User: The target is the molybdopterin synthase sulfur carrier subunit from Bacteroidota: MNIKILLFGVTRDMIGESTLDIQVSEGQNVGEMLEDLKTRFPELSKLRSLLVAVNDEYAEEGKVLNQSDEIALIPPVSGG

The starting antibody Fv, numbered sequentially along its heavy (HC) and light (LC) chains, is: VH: QVQLKQSGPGLVQPGGSLSITCTVSGFSLTSKNVHWVRQSPGKGLEWLGVIWWNGDTDYNTPFTSRLSINKDNSKSQVFFKMNSLQSNDTAIYYCARAAQYYFQPLNYWGQGTLVTVSA VL: DIQMTQSPVILSVSPGERVSFSCRASQSVSDFLHWYQQRTNGSPRLLIKYESALESGIPSRFSGSGSGTDFTLSINSVESEDIADYYCQQSYSLPYTFGAGTKLELK

Modelled complex:
């Protein structure tokens, strides 16, 4: 299935796009998606942390992705 | 369905206090942030403060001495209190939701509460 | 505080015309610039987030562009329901600040 990821701030700068379309397997979770992204964009591994928001809230690595989900990459905040 | 519903309009005497309750539904106050914004003819849209998902607050500098924002997560209520109102505090006051993180826009708004401070 | 300056104050258009709204920040806000619509007697409604990302449920005739300090909201074919006030807002730093708005009206 094809999903769209919102990028802003430093993640938009690192990837060079405001949105990214990626292909994910049925049943793939947030953690697996992040590992695929870090493989494709190694610069993301330089971030102190990188969180995922699904439908406006932080998502655990085990959350299964759905085609209707709104997904964003959340870079670290200072002082965190 | 996400909703923010505000307590009704207020008439306040100069020097008086304003209290607005924002009751939310369709989301948890532990996973989203609630901001307060007012709108007046003189200053347009003006950000007043925020209560974050974890209960921390930030206030716009001119209001720090007279504004208090609190919440009750179990009742899905956010409480806005402002003291020492003057005529230039006459405005429509809004509560608005942002996603669980910093630097987020205000994606759902309450209906607004008209507050009039008599001269 | 970061000042947001919108121009023009009023846009008068006919249905079907393309229209653009300008917003300028007093310092860079990166892509943390958002656009809101407010109809008469309504609350603000988020249209565009992060400079160019369309909020869910917003018609595709709305688009955003720009970066840093200069931003544009566009409607490629104005409809009567688009008659409203439009505001830009930065979330780069607290306090959040808004522009003074641009009124879109029919000729």
């Amino acid at each position: 299935m094809n999903i769209k990821i919102l990028l802003f701030g430093v993640t938009r700068d690192m990837i060079g796009e405001s949105t990214l379309d990626i292909q994910v397997s049925e049943g793939q979770n947030v953690g697996e998606m992040l590992e695929d992204l870090k493989t494709r964009f190694p610069e993301l591994s330089k971030l102190r942390s990188l969180l995922v928001a699904v439908n406006d809230e932080y998502a655990e690595e085990g959350k299964v992705l759905n085609q209707s989900d709104e997904i964003a990459l959340i870079p670290p905040v200072s002082g965190g | 369905q996400v909703q923010l519903k505000q307590s009704g309009p207020g008439l306040v005497q100069p020097g008086g206090s304003l209290s607005i309750t924002c009751t939310v539904s369709g989301f948890s106050l532990t996973s989203k942030n609630v901001h307060w914004v007012r709108q007046s003819p003189g200053k347009g849209l003006e950000w007043l403060g925020v209560i974050w998902w974890n209960g921390d607050t930030d206030y716009n500098t001119p209001f720090t001495s007279r504004l208090s924002i609190n919440k009750d997560n179990s009742k899905s209520q956010v409480f806005f209190k402002m003291n020492s109102l003057q005529s230039n505090d006459t405005a429509i006051y809004y509560c608005a939701r942002a996603a669980q993180y910093y630097f987020q826009p205000l994606n759902y708004w309450g209906q607004g509460t008209l507050v009039t401070v008599s001269a | 505080d970061i000042q947001m300056t919108q121009s023009p104050v009023i846009l008068s258009v006919s249905p079907g015309e393309r229209v653009s709204f300008s917003c300028r920040a007093s310092q860079s806000v990166s892509d943390f610039l958002h656009w809101y619509q407010q109809r008469t007697n309504g609350s603000p409604r988020l249209l565009i987030k992060y400079e160019s990302a369309l909020e869910s449920g917003i018609p595709s005739r709305f688009s955003g562009s720009g970066s840093g300090t200069d931003f544009t909201l566009s409607i490629n074919s104005v409809e009567s329901e688009d008659i409203a006030d439009y505001y830009c807002q930065q979330s780069y730093s607290l306090p959040y600040t808004f522009g003074a708005g641009t009124k879109l009206e029919l000729k």

Model: Every structure and binding effect described here is computed rather than measured.

User: What does HC Q100P + Y101F with LC D31S + L94E do?

Model: It ranks worse than the start, with no reliable pose. HC Gln100 hydrogen-bonds backbone to backbone with target Asp56, and LC Asp31 forms a salt bridge with target Arg12. Proline lacks a backbone NH and serine lacks charge, so either could be responsible.

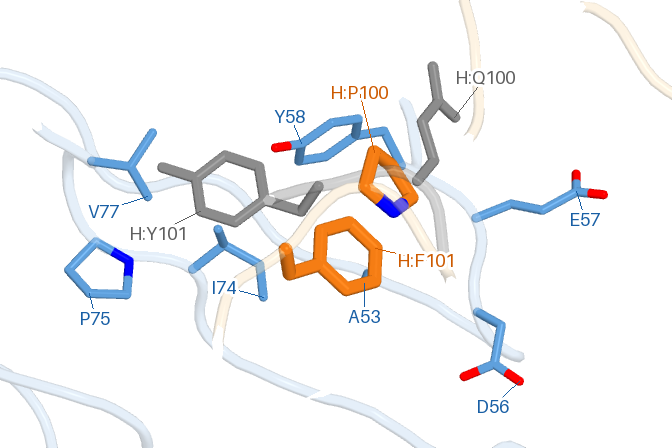
HC Y101F + Q100P near target Asp56, Tyr58 and Ile74, with old side chains gray, new ones orange and target residues blue. Each close-up shows one of several predicted models, with close polar atoms joined by dashes; only those that persist from model to model count as bonds in the text.

User: And LC F32W + S52A?

Model: This mutant is a poorer predicted binder, and its placement is uncertain. LC Phe32 rests against target Phe8 and Gly9, where tryptophan may be too bulky. LC Ser52 only grazes the target, but its share is unknown.

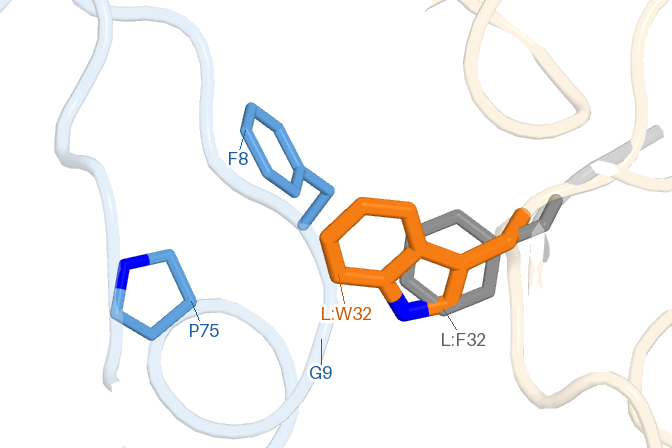
LC F32W beside target Phe8 and Gly9.

User: What about LC A53V?

Model: The modelled interaction gets stronger, making this the running best. In CDR-L2, alanine hardly reaches target Leu6, whereas valine packs against target Thr19, probably filling spare room. HC Tyr101 also gains contact with target Asp56.

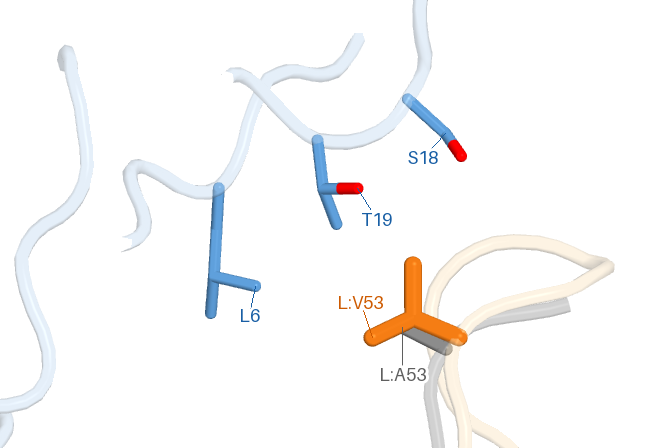
LC A53V with target Leu6, Ser18 and Thr19.

User: How does HC Y101F with LC S52D compare?

Model: It ranks better, and both mutations carry forward. LC Asp52 turns a glancing contact into a salt bridge with target Arg12 and a hydrogen bond to target Ser18. HC Phe101 keeps target Ala53, Tyr58 and Ile74, a largely nonpolar patch, and trades Asp56 for Leu51 and Glu57. HC Gln100 loses its packing against target Tyr58. The new charge pair is a plausible cause, though neither mutation is tested alone.

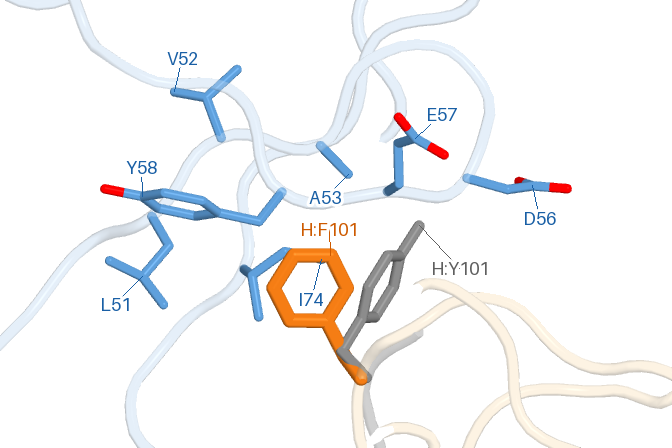
HC Y101F among target Leu51, Ala53, Tyr58 and Ile74.

User: What happens with HC F101R and LC F32E + Y50N + E51Y?

Model: The mutant is predicted to bind far worse, without a dependable pose. It removes the rings of HC Phe101, LC Phe32 and LC Tyr50, the last covering target Leu6 and Phe8. Their charged or polar replacements probably suit these surfaces poorly. LC Glu51's salt bridge to target Arg12 goes too.

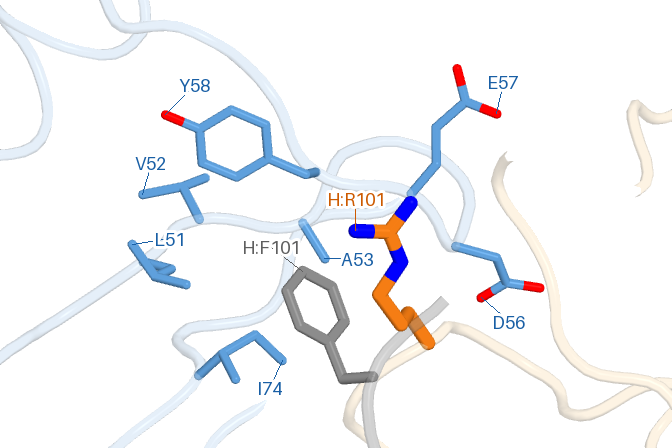
HC F101R, overlaid on the earlier design's pose, near target Ala53, Tyr58 and Ile74.

User: And LC F32L + S93T?

Model: It ranks far worse, and no clear binding arrangement emerges. LC Ser93 has no stable target contact, so suspicion falls on LC position 32: leucine is hydrophobic but offers no flat ring to target Phe8 and Gly9.

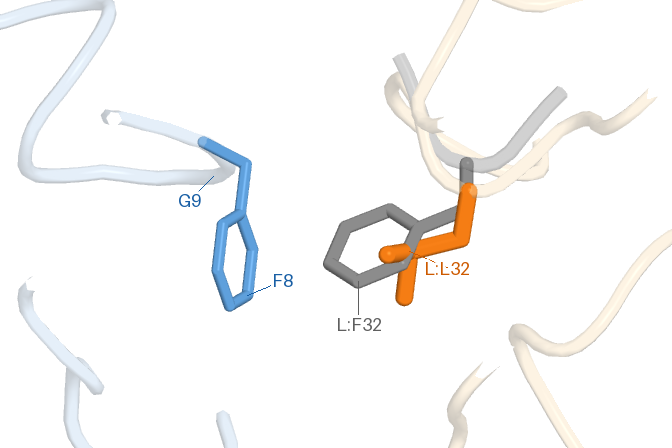
LC F32L next to target Phe8 and Gly9.

User: What about HC S31Y with LC D31M + K49R + D52S?

Model: The modelled interaction gets much weaker, leaving the pose unresolved. Two acids that pair with target Arg12 vanish together, a likely cost. HC Ser31's hydrogen bond to target Glu57 and LC Lys49's packing against target Leu6 may also suffer.

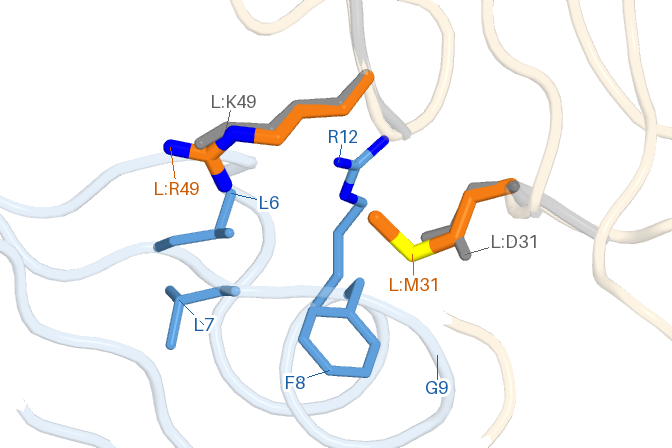
LC D31M + K49R, overlaid on the earlier design's pose, near target Leu6, Phe8 and Arg12.

User: How does HC K32L + Y102P with LC F32Y + E51D fare?

Model: It is a better predicted binder and becomes the running best. LC Tyr32 keeps a ring against target Phe8 and Gly9, and HC Pro102 still touches target Val77. HC Leu32 stays against target Asp56 but gives up the salt bridge to Glu57, while the shorter LC Asp51 only brushes target Arg12. HC Phe101 gains target Phe8 and Asp56 and loses Glu57, and HC Gln100 packs against target Tyr58 again. Improved packing may outweigh the lost bridges, but no single mutation can be credited.

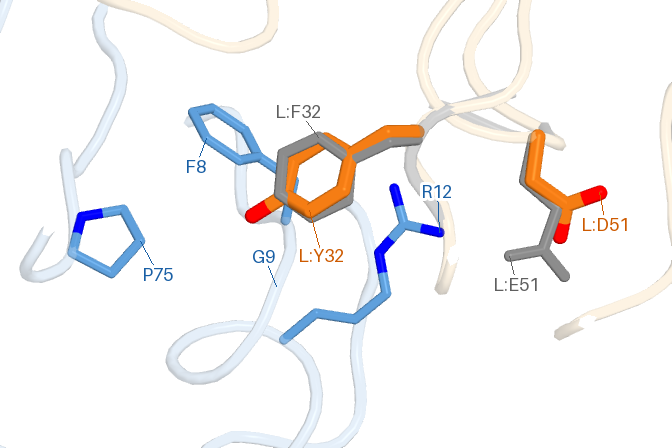
LC F32Y + E51D with target Phe8, Gly9 and Arg12.

User: What does HC F103I with LC Y50G give?

Model: A far poorer predicted binder, with no trustworthy pose. Glycine strips away the LC Tyr50 ring covering target Leu6 and Phe8, and isoleucine reshapes HC Phe103's contact with target Val77. Either could matter.

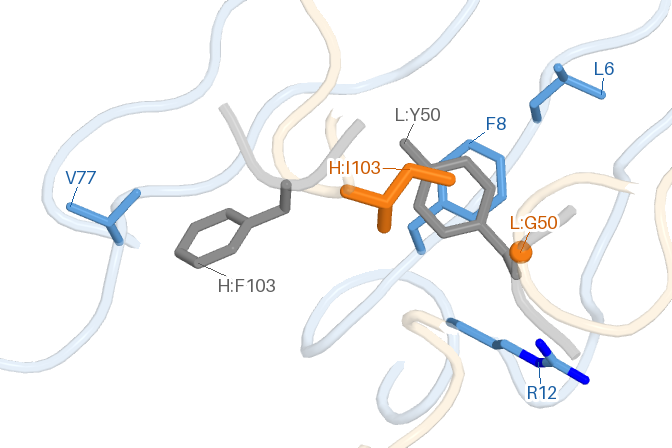
LC Y50G and HC F103I with target Leu6, Phe8 and Val77.

User: And HC A99S + Q100D?

Model: This ranks far worse and cannot be placed reliably. HC Ala99 lies against target Asp56, while HC Gln100 runs alongside target Glu57 and hydrogen-bonds to the Tyr58 backbone. An aspartate here would probably be repelled by the target's acidic loop.

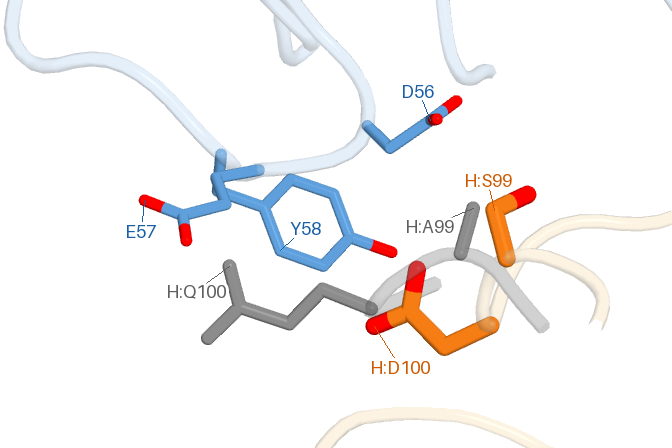
HC Q100D + A99S beside target Asp56, Glu57 and Tyr58.

User: What about HC A99E alone?

Model: It is predicted to bind far worse, with an uncertain pose. This one mutation is enough, presumably because it puts a larger, negative side chain where a methyl group meets target Asp56.

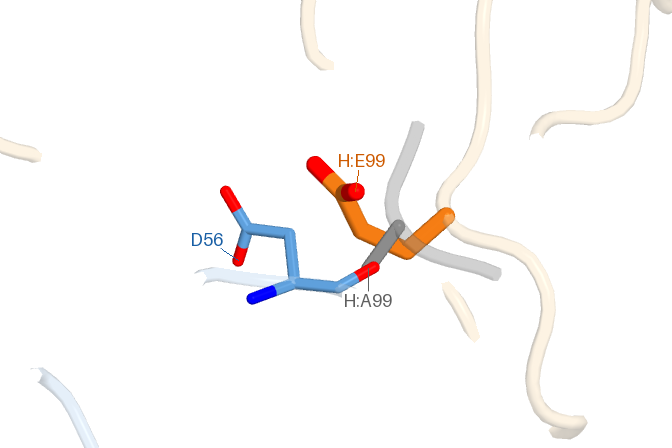
HC A99E next to target Asp56.

User: And HC Q104D with LC Y32A?

Model: The modelled interaction becomes much weaker, with no settled pose. HC Gln104 only skims target Phe8, so losing LC Tyr32's ring against target Phe8 and Gly9 seems the likelier cause, though the added acid may contribute.

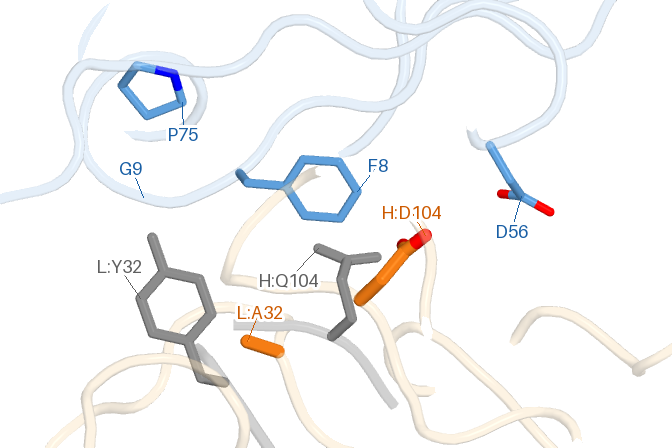
LC Y32A and HC Q104D near target Phe8, Gly9 and Asp56.

User: What comes of HC A98G + P105S?

Model: The mutant ranks better and takes over as the running best. Neither CDR-H3 position holds a steady target contact before or after, although HC Leu32 gains packing against target Glu57. The contacts explain little; a more flexible loop may settle more easily.

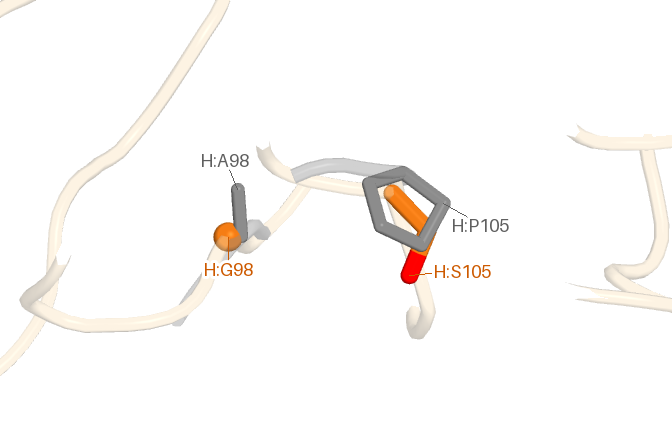
HC A98G + P105S, with no target residue near enough to draw.

User: How about HC L32F + R97K + F101L with LC S30E?

Model: It is a much poorer predicted binder, lacking a credible pose. Lysine may not reproduce HC Arg97's salt bridge to target Asp56, and leucine may underfill HC Phe101's site. The mutant also adds bulk near target Asp56 and charge near target Gly9, so the cause is unclear.

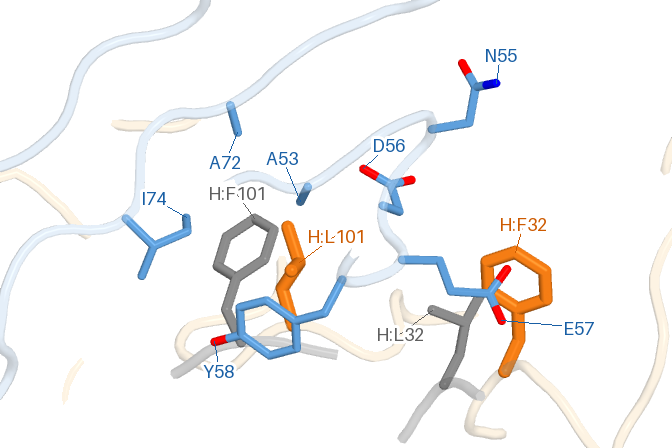
HC F101L + L32F near target Asp56, Glu57, Tyr58 and Ile74.

User: And HC Q100T + F101H + F103L with LC D31S?

Model: It ranks far worse, and its position on the target is undetermined. Three CDR-H3 contacts change at once, including a more polar ring against target Ile74, and LC Asp31's bridge to target Arg12 is removed. These effects cannot be separated.

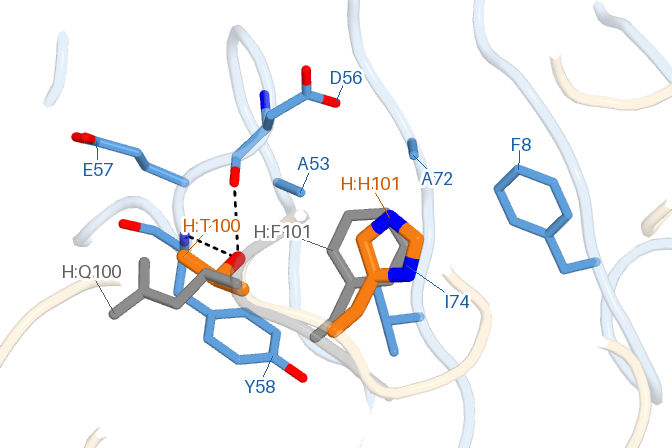
HC F101H + Q100T near target Phe8, Asp56, Tyr58 and Ile74.

User: Which design is best overall?

Model: The one carrying HC K32L + A98G + Y101F + Y102P + P105S and LC F32Y + E51D + S52D + A53V. It ranks far better than the start, with a confidently predicted interface: VH: QVQLKQSGPGLVQPGGSLSITCTVSGFSLTSLNVHWVRQSPGKGLEWLGVIWWNGDTDYNTPFTSRLSINKDNSKSQVFFKMNSLQSNDTAIYYCARGAQFPFQSLNYWGQGTLVTVSA VL: DIQMTQSPVILSVSPGERVSFSCRASQSVSDYLHWYQQRTNGSPRLLIKYDDVLESGIPSRFSGSGSGTDFTLSINSVESEDIADYYCQQSYSLPYTFGAGTKLELK

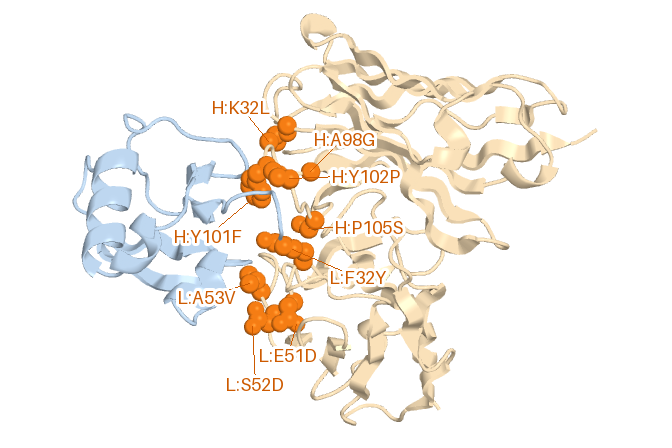
The final complex, target pale blue and binder pale orange, with side chains that differ from the start as orange spheres.

User: What does this target want from a binder?

Model: The predictions favor acids around target Arg12, which LC Asp31, Asp51 and Asp52 all bridge in the final model. They favor aromatic rings around target Phe8: phenylalanine or tyrosine at LC 32, tyrosine at LC 50, and phenylalanine at HC 101, which also covers target Ala53, Tyr58 and Ile74. LC Val53 adds compact packing against target Leu6 and Thr19, while HC Pro102 and Phe103 meet target Val77.

At the target's acidic Asp56 and Glu57 loop, they favor positive HC Arg97, small HC Ala99, and hydrogen bonds from HC Ser31, Gln100 and Asn107.

They disfavor acids facing that loop, most clearly glutamate at HC 99. Removing the interface rings, using tryptophan at LC 32 or dropping LC Asp31 also looks unfavorable, though that evidence comes only from combined mutations.